Design review: a helical minibinder for a Streptomyces COQ10 START domain protein

The site on this target, a coenzyme Q-binding COQ10 START domain-containing protein from Streptomyces, poses a mixed chemical problem. Hydrophobic side chains lie beside a glycine-rich stretch and charges of both signs, so a binder has to cover a greasy surface while accommodating its polar neighbours. All structures and outcomes here come from computational prediction, with nothing measured in a laboratory.

Target sequence: MRATLPDAGPDATLETLRDFASFPDHTSVVHEVQVVEDALGTFSSWNVEFRGGLLLWTQRDSIDWASRTVSFEQTEGDFEQFNGSWQVHPEGDATCIEFTAHFDFGMPSLSAVIDPLAQVALRDAIHAVLRGMFGDSLILHELSPVPAGL

Starting binder sequence: NEEIEELEEKIEEDEMAIKILEELISFYDRNDAHKSEEGSKFYRKLQKFLIIAQDILKDYKEKLEELQ

The two are predicted to dock like this:
Amino acid sequence: MRATLPDAGPDATLETLRDFASFPDHTSVVHEVQVVEDALGTFSSWNVEFRGGLLLWTQRDSIDWASRTVSFEQTEGDFEQFNGSWQVHPEGDATCIEFTAHFDFGMPSLSAVIDPLAQVALRDAIHAVLRGMFGDSLILHELSPVPAGL
Amino acid sequence: NEEIEELEEKIEEDEMAIKILEELISFYDRNDAHKSEEGSKFYRKLQKFLIIAQDILKDYKEKLEELQ
């Protein structure tokens, strides 16, 4: 998934995206986020509504400032696997946000049923988050979906 | 037109998904398959995705109605 901010700088955009604890303030689909930093790394715990279905998980978070990338990988929770990244880069005078994720719910015999539903639900949740954080100036673009479990 | 046909196809797929999920949930209920730890986890996922599928179907039906 890709979005464009016509009037924002990439560093300010990255600072907003990495402030996970603020996400519940921007959108009602994110119910709760708790961030813990310790010697093993940075972790966040999420309670998020995906099209009426509540999912809870904990993830390890990392930031690569050189590439302006926030990465995450589930360590525990409702997914079997959930990992991805937020990447921010300049595009002319605008800023481009790119979100990618891989997810697996541990239901392989039902993948033809589950995966399309999950892709729609995740896309819609991410759209709600980005719209809440950046408002009406945000331009949303659709990327080709990445199949789960690849 | 193509947009209407695409929505109709998505609605049919979503309705089939709901039927499959409902049948599996009913199977777990009748056979107490949800009482094991592994069965309980799978059962809860089925319930979550039934809710998700129903919400998406409602949205697709509303969009189709707007195009007609």

The starting binder has 68 residues and meets the target mainly through its second helix. It serves as the current lead until a variant improves on it. Every replacement is in the binder.

Variant 1. I52L, A53E, D55N and I56E alter the second helix. I52 rests on target G53 and A53 on target L117, D55 forms a salt bridge with target R51, and I56 touches target R51, L117 and V120. The set is predicted to be very harmful. No reliable pose emerges, plausibly because two glutamates now face hydrophobic surface, where shedding water is costly for a charge.

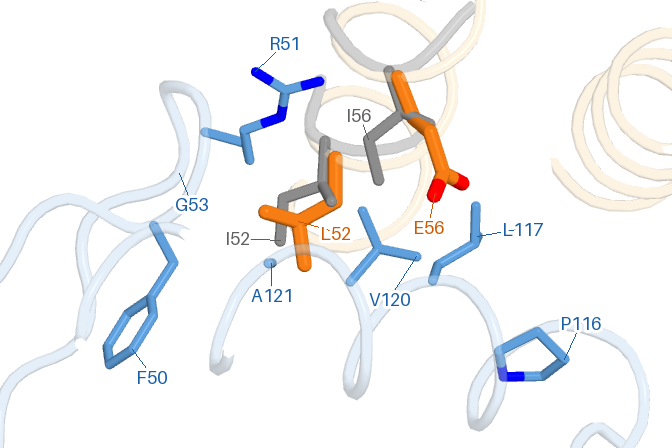
I52L and I56E are laid onto the earlier pose near target R51, G53, L117 and V120, with old side chains gray, new ones orange and target residues blue. The close-ups each come from a single predicted structure, whose polar contacts are dashed; the description keeps to bonds found in a majority of the models.

Variant 2. I51F and A53M enlarge residues that touch target G52 and L117, respectively. Together they are predicted to be strongly harmful. F51 stays on target G52, but M53 reaches target L110, V113 and I114, and the pose shifts. Despite new contacts elsewhere, binder L24, L46 and F49 lose target L110, M107 and L117, respectively. The methionine may be too long for the original fit.

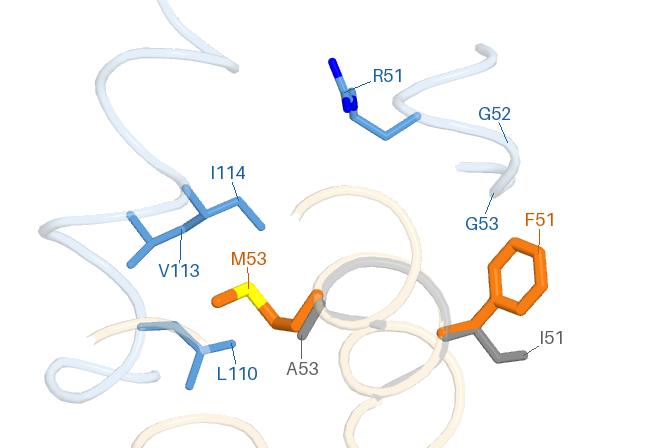
I51F and A53M appear near target G52, L110, V113 and I114, with the old binder laid onto the new pose.

Variant 3. F49V shortens a side chain that lies against target F105, I114, L117 and A118, while D55F replaces a salt-bridge partner of target R51. The pair is predicted to be very harmful. The binder can no longer be placed with confidence. Valine probably cannot span the surface that the ring covers, though the lost charge may also matter.

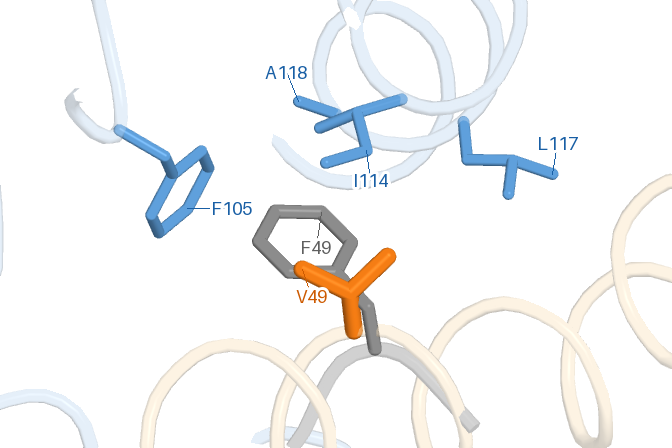
F49V is shown with target F105, I114, L117 and A118.

Variant 4. D14E, L46V, F49H and A53V come together. D14 grazes target L117, L46 meets target M107, F49 occupies the hydrophobic patch, and A53 rests on target L117. The result is predicted to be severely harmful, and no dependable pose remains. Likely causes are a polar histidine among nonpolar groups and a branched valine crowding position 53.

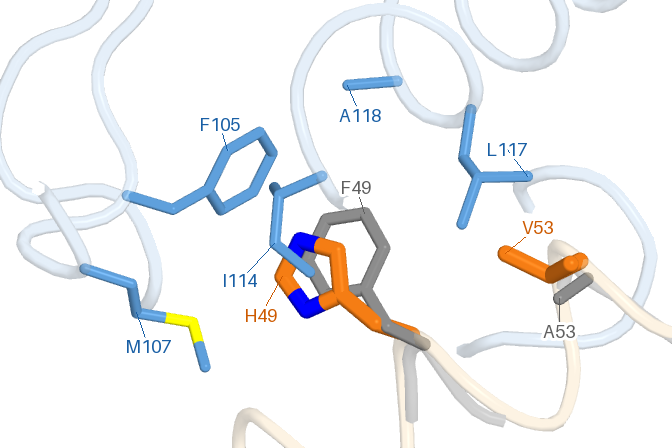
F49H and A53V are laid onto the earlier pose beside target F105, I114, L117 and A118.

Variant 5. The replacements are N1S, F42Y, A53G and K63Y. F42 touches target M107 and L110, A53 touches target L117, and N1 and K63 have no consistent partner. This combination is predicted to be helpful and becomes the current lead. Y42 keeps both contacts, G53 only brushes target L117, Y63 reaches target P147, and binder L21 gains target V113. Removing the methyl at 53 may let the helices settle closer, consistent with the results for larger residues there, but no replacement is isolated.

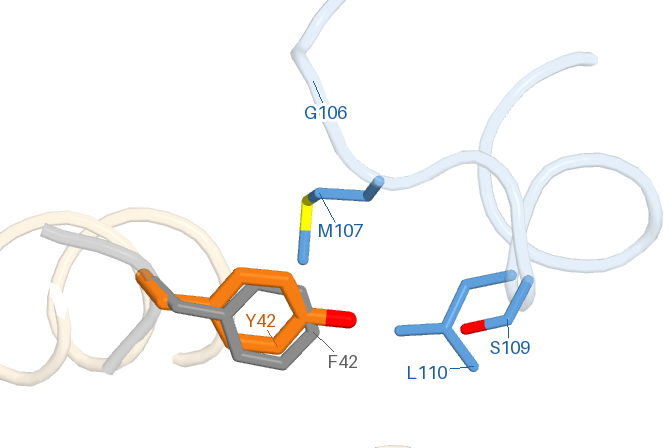
F42Y is shown beside target M107, S109 and L110.

Variant 6. A17V changes a residue that skims target V113 and L117. K45G removes a side chain that lies on target M107 and hydrogen-bonds to the backbone of target F105. The variant is predicted to be very harmful and has no trustworthy pose. Glycine may sacrifice packing and loosen the helix, while valine may crowd position 17.

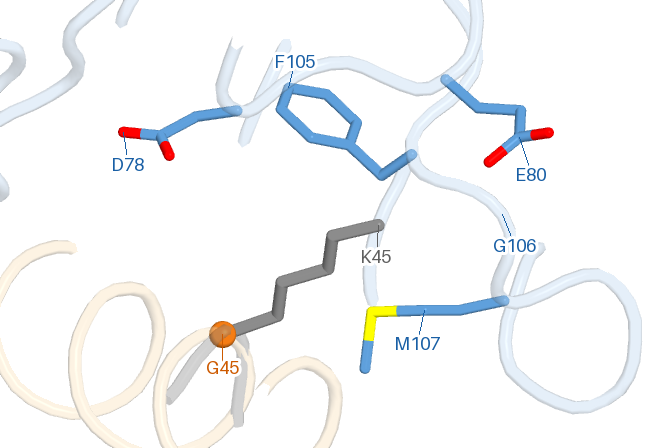
K45G is laid onto the earlier pose near target F105, G106 and M107.

Variant 7. D59S and Y63E affect the far end of the second helix. D59 touches target V146 and forms a salt bridge with target R51, and Y63 lies on target P147. The pair is predicted to be harmless, and the current lead stays. S59 hydrogen-bonds to target R51, binder D55 adds a backbone hydrogen bond with that arginine, and E63 has no steady partner. Hydrogen bonding may compensate for the salt bridge, and the tyrosine contact appears dispensable.

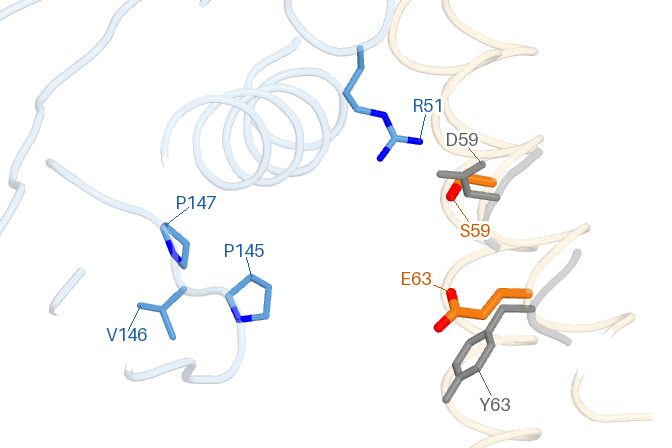
D59S and Y63E are shown with target R51, V146 and P147.

Variant 8. L21I reshapes the residue against target V113, and D59V replaces the aspartate against target R51 and V146. These changes are predicted to be harmful. I21 retains its contact, but V59 hardly reaches the arginine. Unlike serine, valine offers no side-chain hydrogen bond, which may explain the difference, although L21I could contribute.

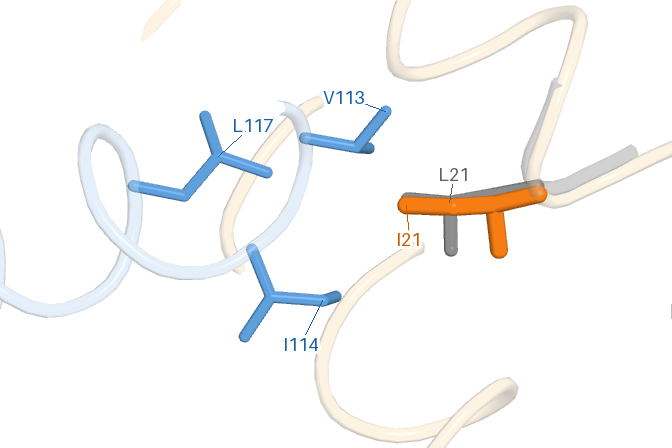
L21I is shown beside target V113, I114 and L117.

Variant 9. Y42F, I52V, D55A and D59V are combined. Y42 covers target M107 and L110, I52 sits on target G53, and both aspartates pair with target R51. The combination is predicted to be strongly harmful. The binder finds no clear placement, perhaps chiefly because the arginine loses both acidic partners at once.

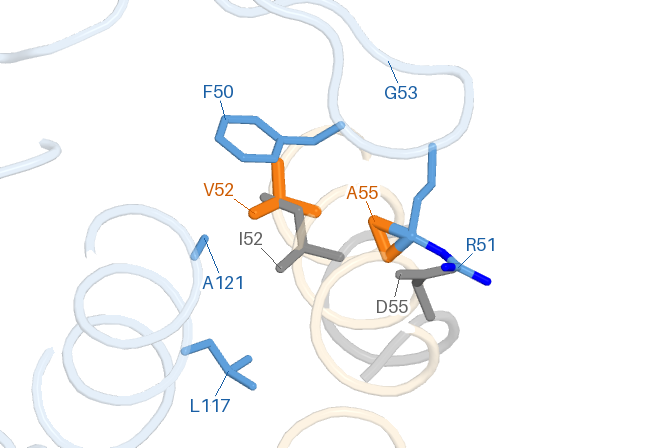
I52V and D55A are shown near target F50, R51 and G53.

Variant 10. Y42V replaces the ring on target M107 and L110, and K45L replaces the lysine that touches target M107 and bonds to the target F105 backbone. The pair is predicted to be helpful and is carried forward as the current lead. V42 keeps target M107, L45 lies against target F105 and M107, and binder L46 loses its contact with that methionine. Leucine may suit this nonpolar spot well enough to outweigh the lost hydrogen bond, though its effect cannot be separated from that of valine.

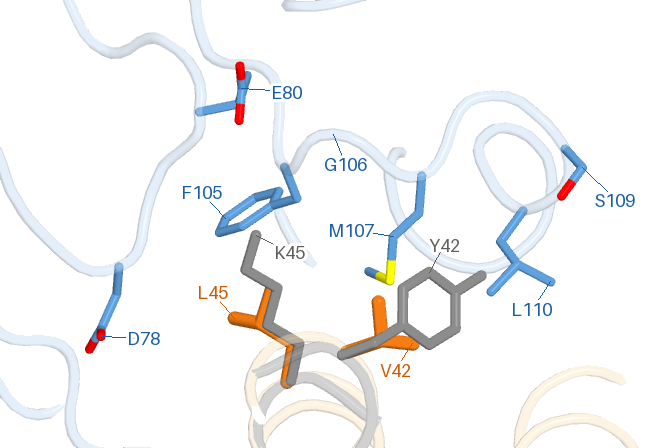
K45L and Y42V are shown with target F105, M107 and L110.

Variant 11. L21F, L24K, F49Y and D55E span both helices. L21 meets target V113, L24 meets target L110, F49 fills the hydrophobic patch, and D55 pairs with target R51. The set is predicted to be very harmful, leaving the pose unresolved. A hydroxyl at 49 and a charge at 24 may both be poorly accommodated on nonpolar surface.

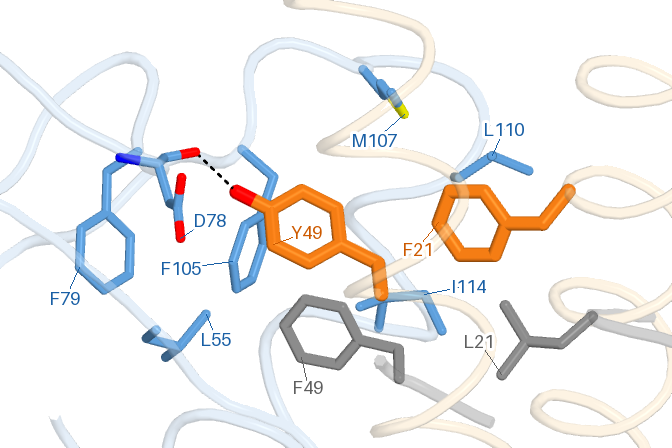
F49Y and L21F are shown with target F105, M107, L110 and I114.

Variant 12. L21F now accompanies S40A. L21 touches target V113, while S40 makes no lasting contact. This variant is predicted to be harmless and is not adopted. F21 spreads across target V113, I114 and L117, but binder I20 loses target V113. The ring may simply trade one contact for others, and it seems unlikely to explain variant 11 alone.

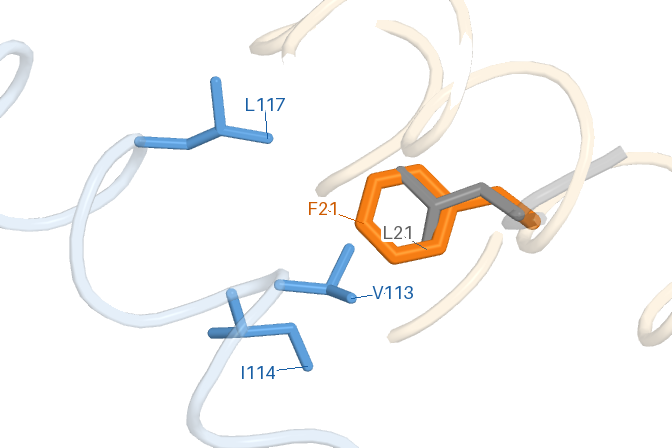
L21F is shown against target V113, I114 and L117.

Variant 13. L21F, at the target V113 contact, is paired with K48T. K48 forms a salt bridge with target D78 and a hydrogen bond to the target L54 backbone. The changes are predicted to be harmless, so the current lead remains. F21 makes the same trade as before, T48 rests on target G53 and L55, and binder R44 takes up a salt bridge with target D78. That substitute pairing may make the lysine expendable.

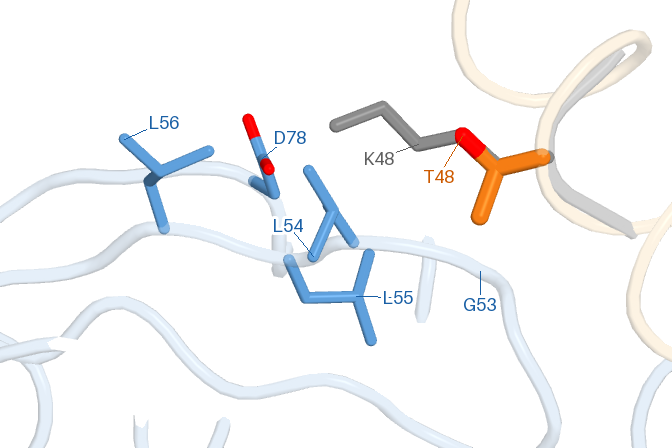
K48T is shown near target G53, L54, L55 and D78.

Variant 14. A17K lengthens a residue in light contact with target V113 and L117, and F49Y adds a hydroxyl to the ring against target F105, I114, L117 and A118. The pair is predicted to be severely harmful. No convincing complex forms. Burying either the hydroxyl or the lysine charge could be responsible.

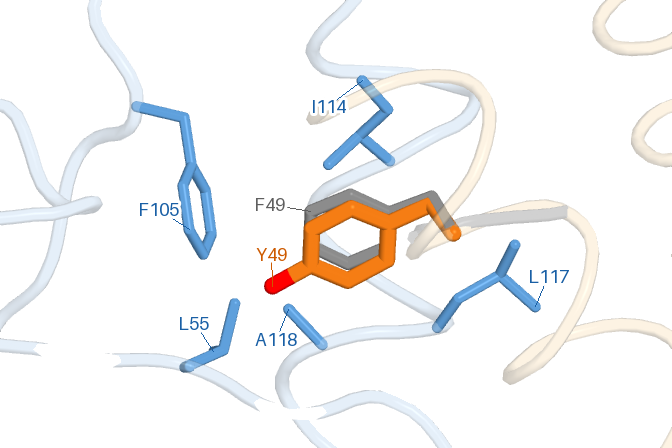
F49Y is shown among target F105, I114, L117 and A118.

Variant 15. The replacements are I20V, K41R, L45M and I52D. I20 touches target V113, K41 skims target G77 through E80, L45 meets target F105 and M107, and I52 covers target F50, R51 and G53. The group is predicted to be very harmful and yields no reliable pose. Aspartate at 52 is the main suspect, since it puts a charge into a packed position while the other changes are conservative.

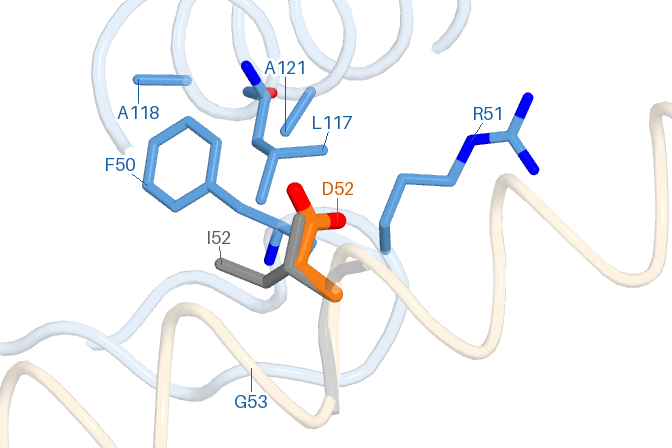
I52D is laid onto the earlier pose beside target F50, R51 and G53.

Variant 16. L24K changes the residue on target L110, and I52L changes the one on target F50, R51 and G53. Together they are predicted to be harmful. K24 still touches target L110, while L52 keeps target R51 but exchanges F50 and G53 for L117 and A121. Binder L46 and F49 both gain target M107. Isoleucine's shape may fit the glycine-rich stretch better, or the lysine may be a poor neighbour for a leucine.

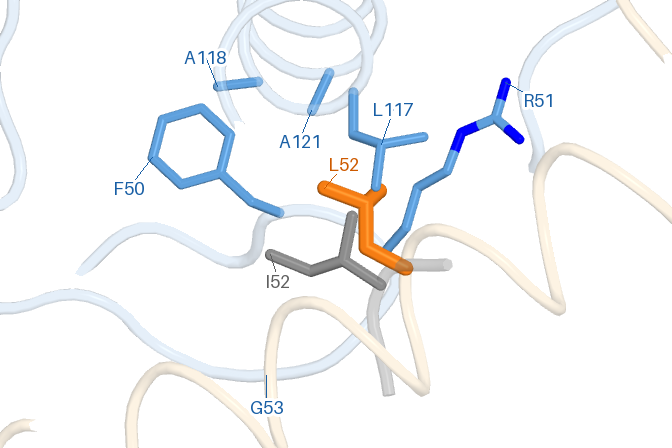
I52L is shown with target F50, R51, G53, L117 and A121.

Variant 17. A17W, K48W, F49Y and D59I are introduced together. A17 grazes target V113 and L117, K48 engages target L54 and D78, F49 sits in the hydrophobic patch, and D59 pairs with target R51. The variant is predicted to be strongly harmful. With no credible pose, contacts cannot distinguish among added bulk, a buried hydroxyl and lost salt bridges as causes.

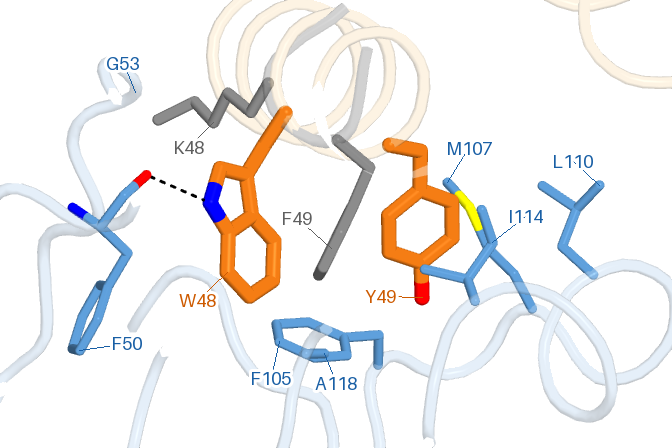
K48W and F49Y are shown near target G53, F105, M107 and I114.

Variant 18. K48E reverses the charge that engages target D78 and the L54 backbone, and I52V trims the side chain on target F50, R51 and G53. The pair is predicted to be very harmful, and the binder's position becomes uncertain. Since threonine is tolerated at 48, repulsion from target D78 is a likelier cause than the mere absence of lysine. Reduced packing at 52 may add to it.

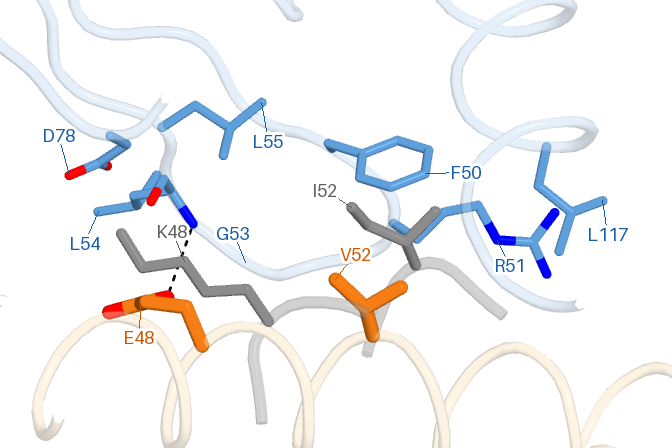
I52V and K48E are shown with target F50, R51, G53, L54 and D78.

The best design overall is variant 10, which carries N1S, F42V, K45L, A53G and K63Y relative to the start. Its modelled interface is confident and is predicted to be far better than the starting one.

Final binder sequence: SEEIEELEEKIEEDEMAIKILEELISFYDRNDAHKSEEGSKVYRLLQKFLIIGQDILKDYKEYLEELQ

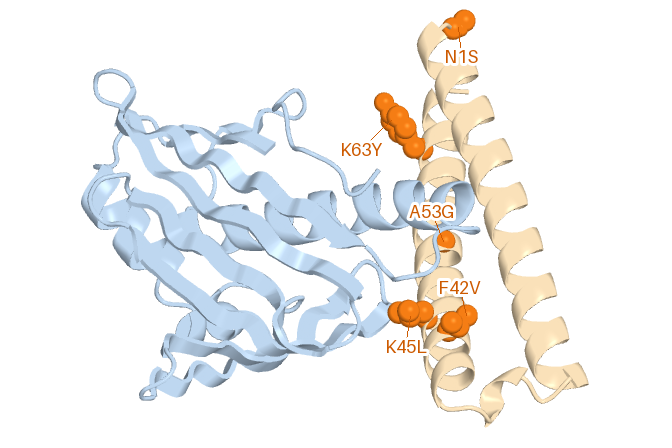
The whole final complex shows the target in pale blue and the binder in pale orange, with side chains that differ from the start as orange spheres.

The predictions favor a hydrophobic core on the binder's second helix, centred on F49 against target F105, I114, L117 and A118. Every variant with valine, histidine or tyrosine there fares much worse, though each carries other replacements. Around it, the favored arrangement has V42 and L45 on target M107, I52 on target F50, R51 and G53, and I56 on target L117 and V120. Positions 17 and 53 appear to need very small residues. On the first helix, I20, L21 and L24 cover target V113 and L110, with room for phenylalanine at 21.

At the edges, the predictions favor polar partners for the target's charges: aspartate at binder position 55 and aspartate or serine at 59 for target R51, and a nearby lysine or arginine for target D78. They argue against polar or charged groups in the core, extra bulk at 17 or 53, nonpolar replacements for the aspartates facing target R51, and an acidic residue facing target D78.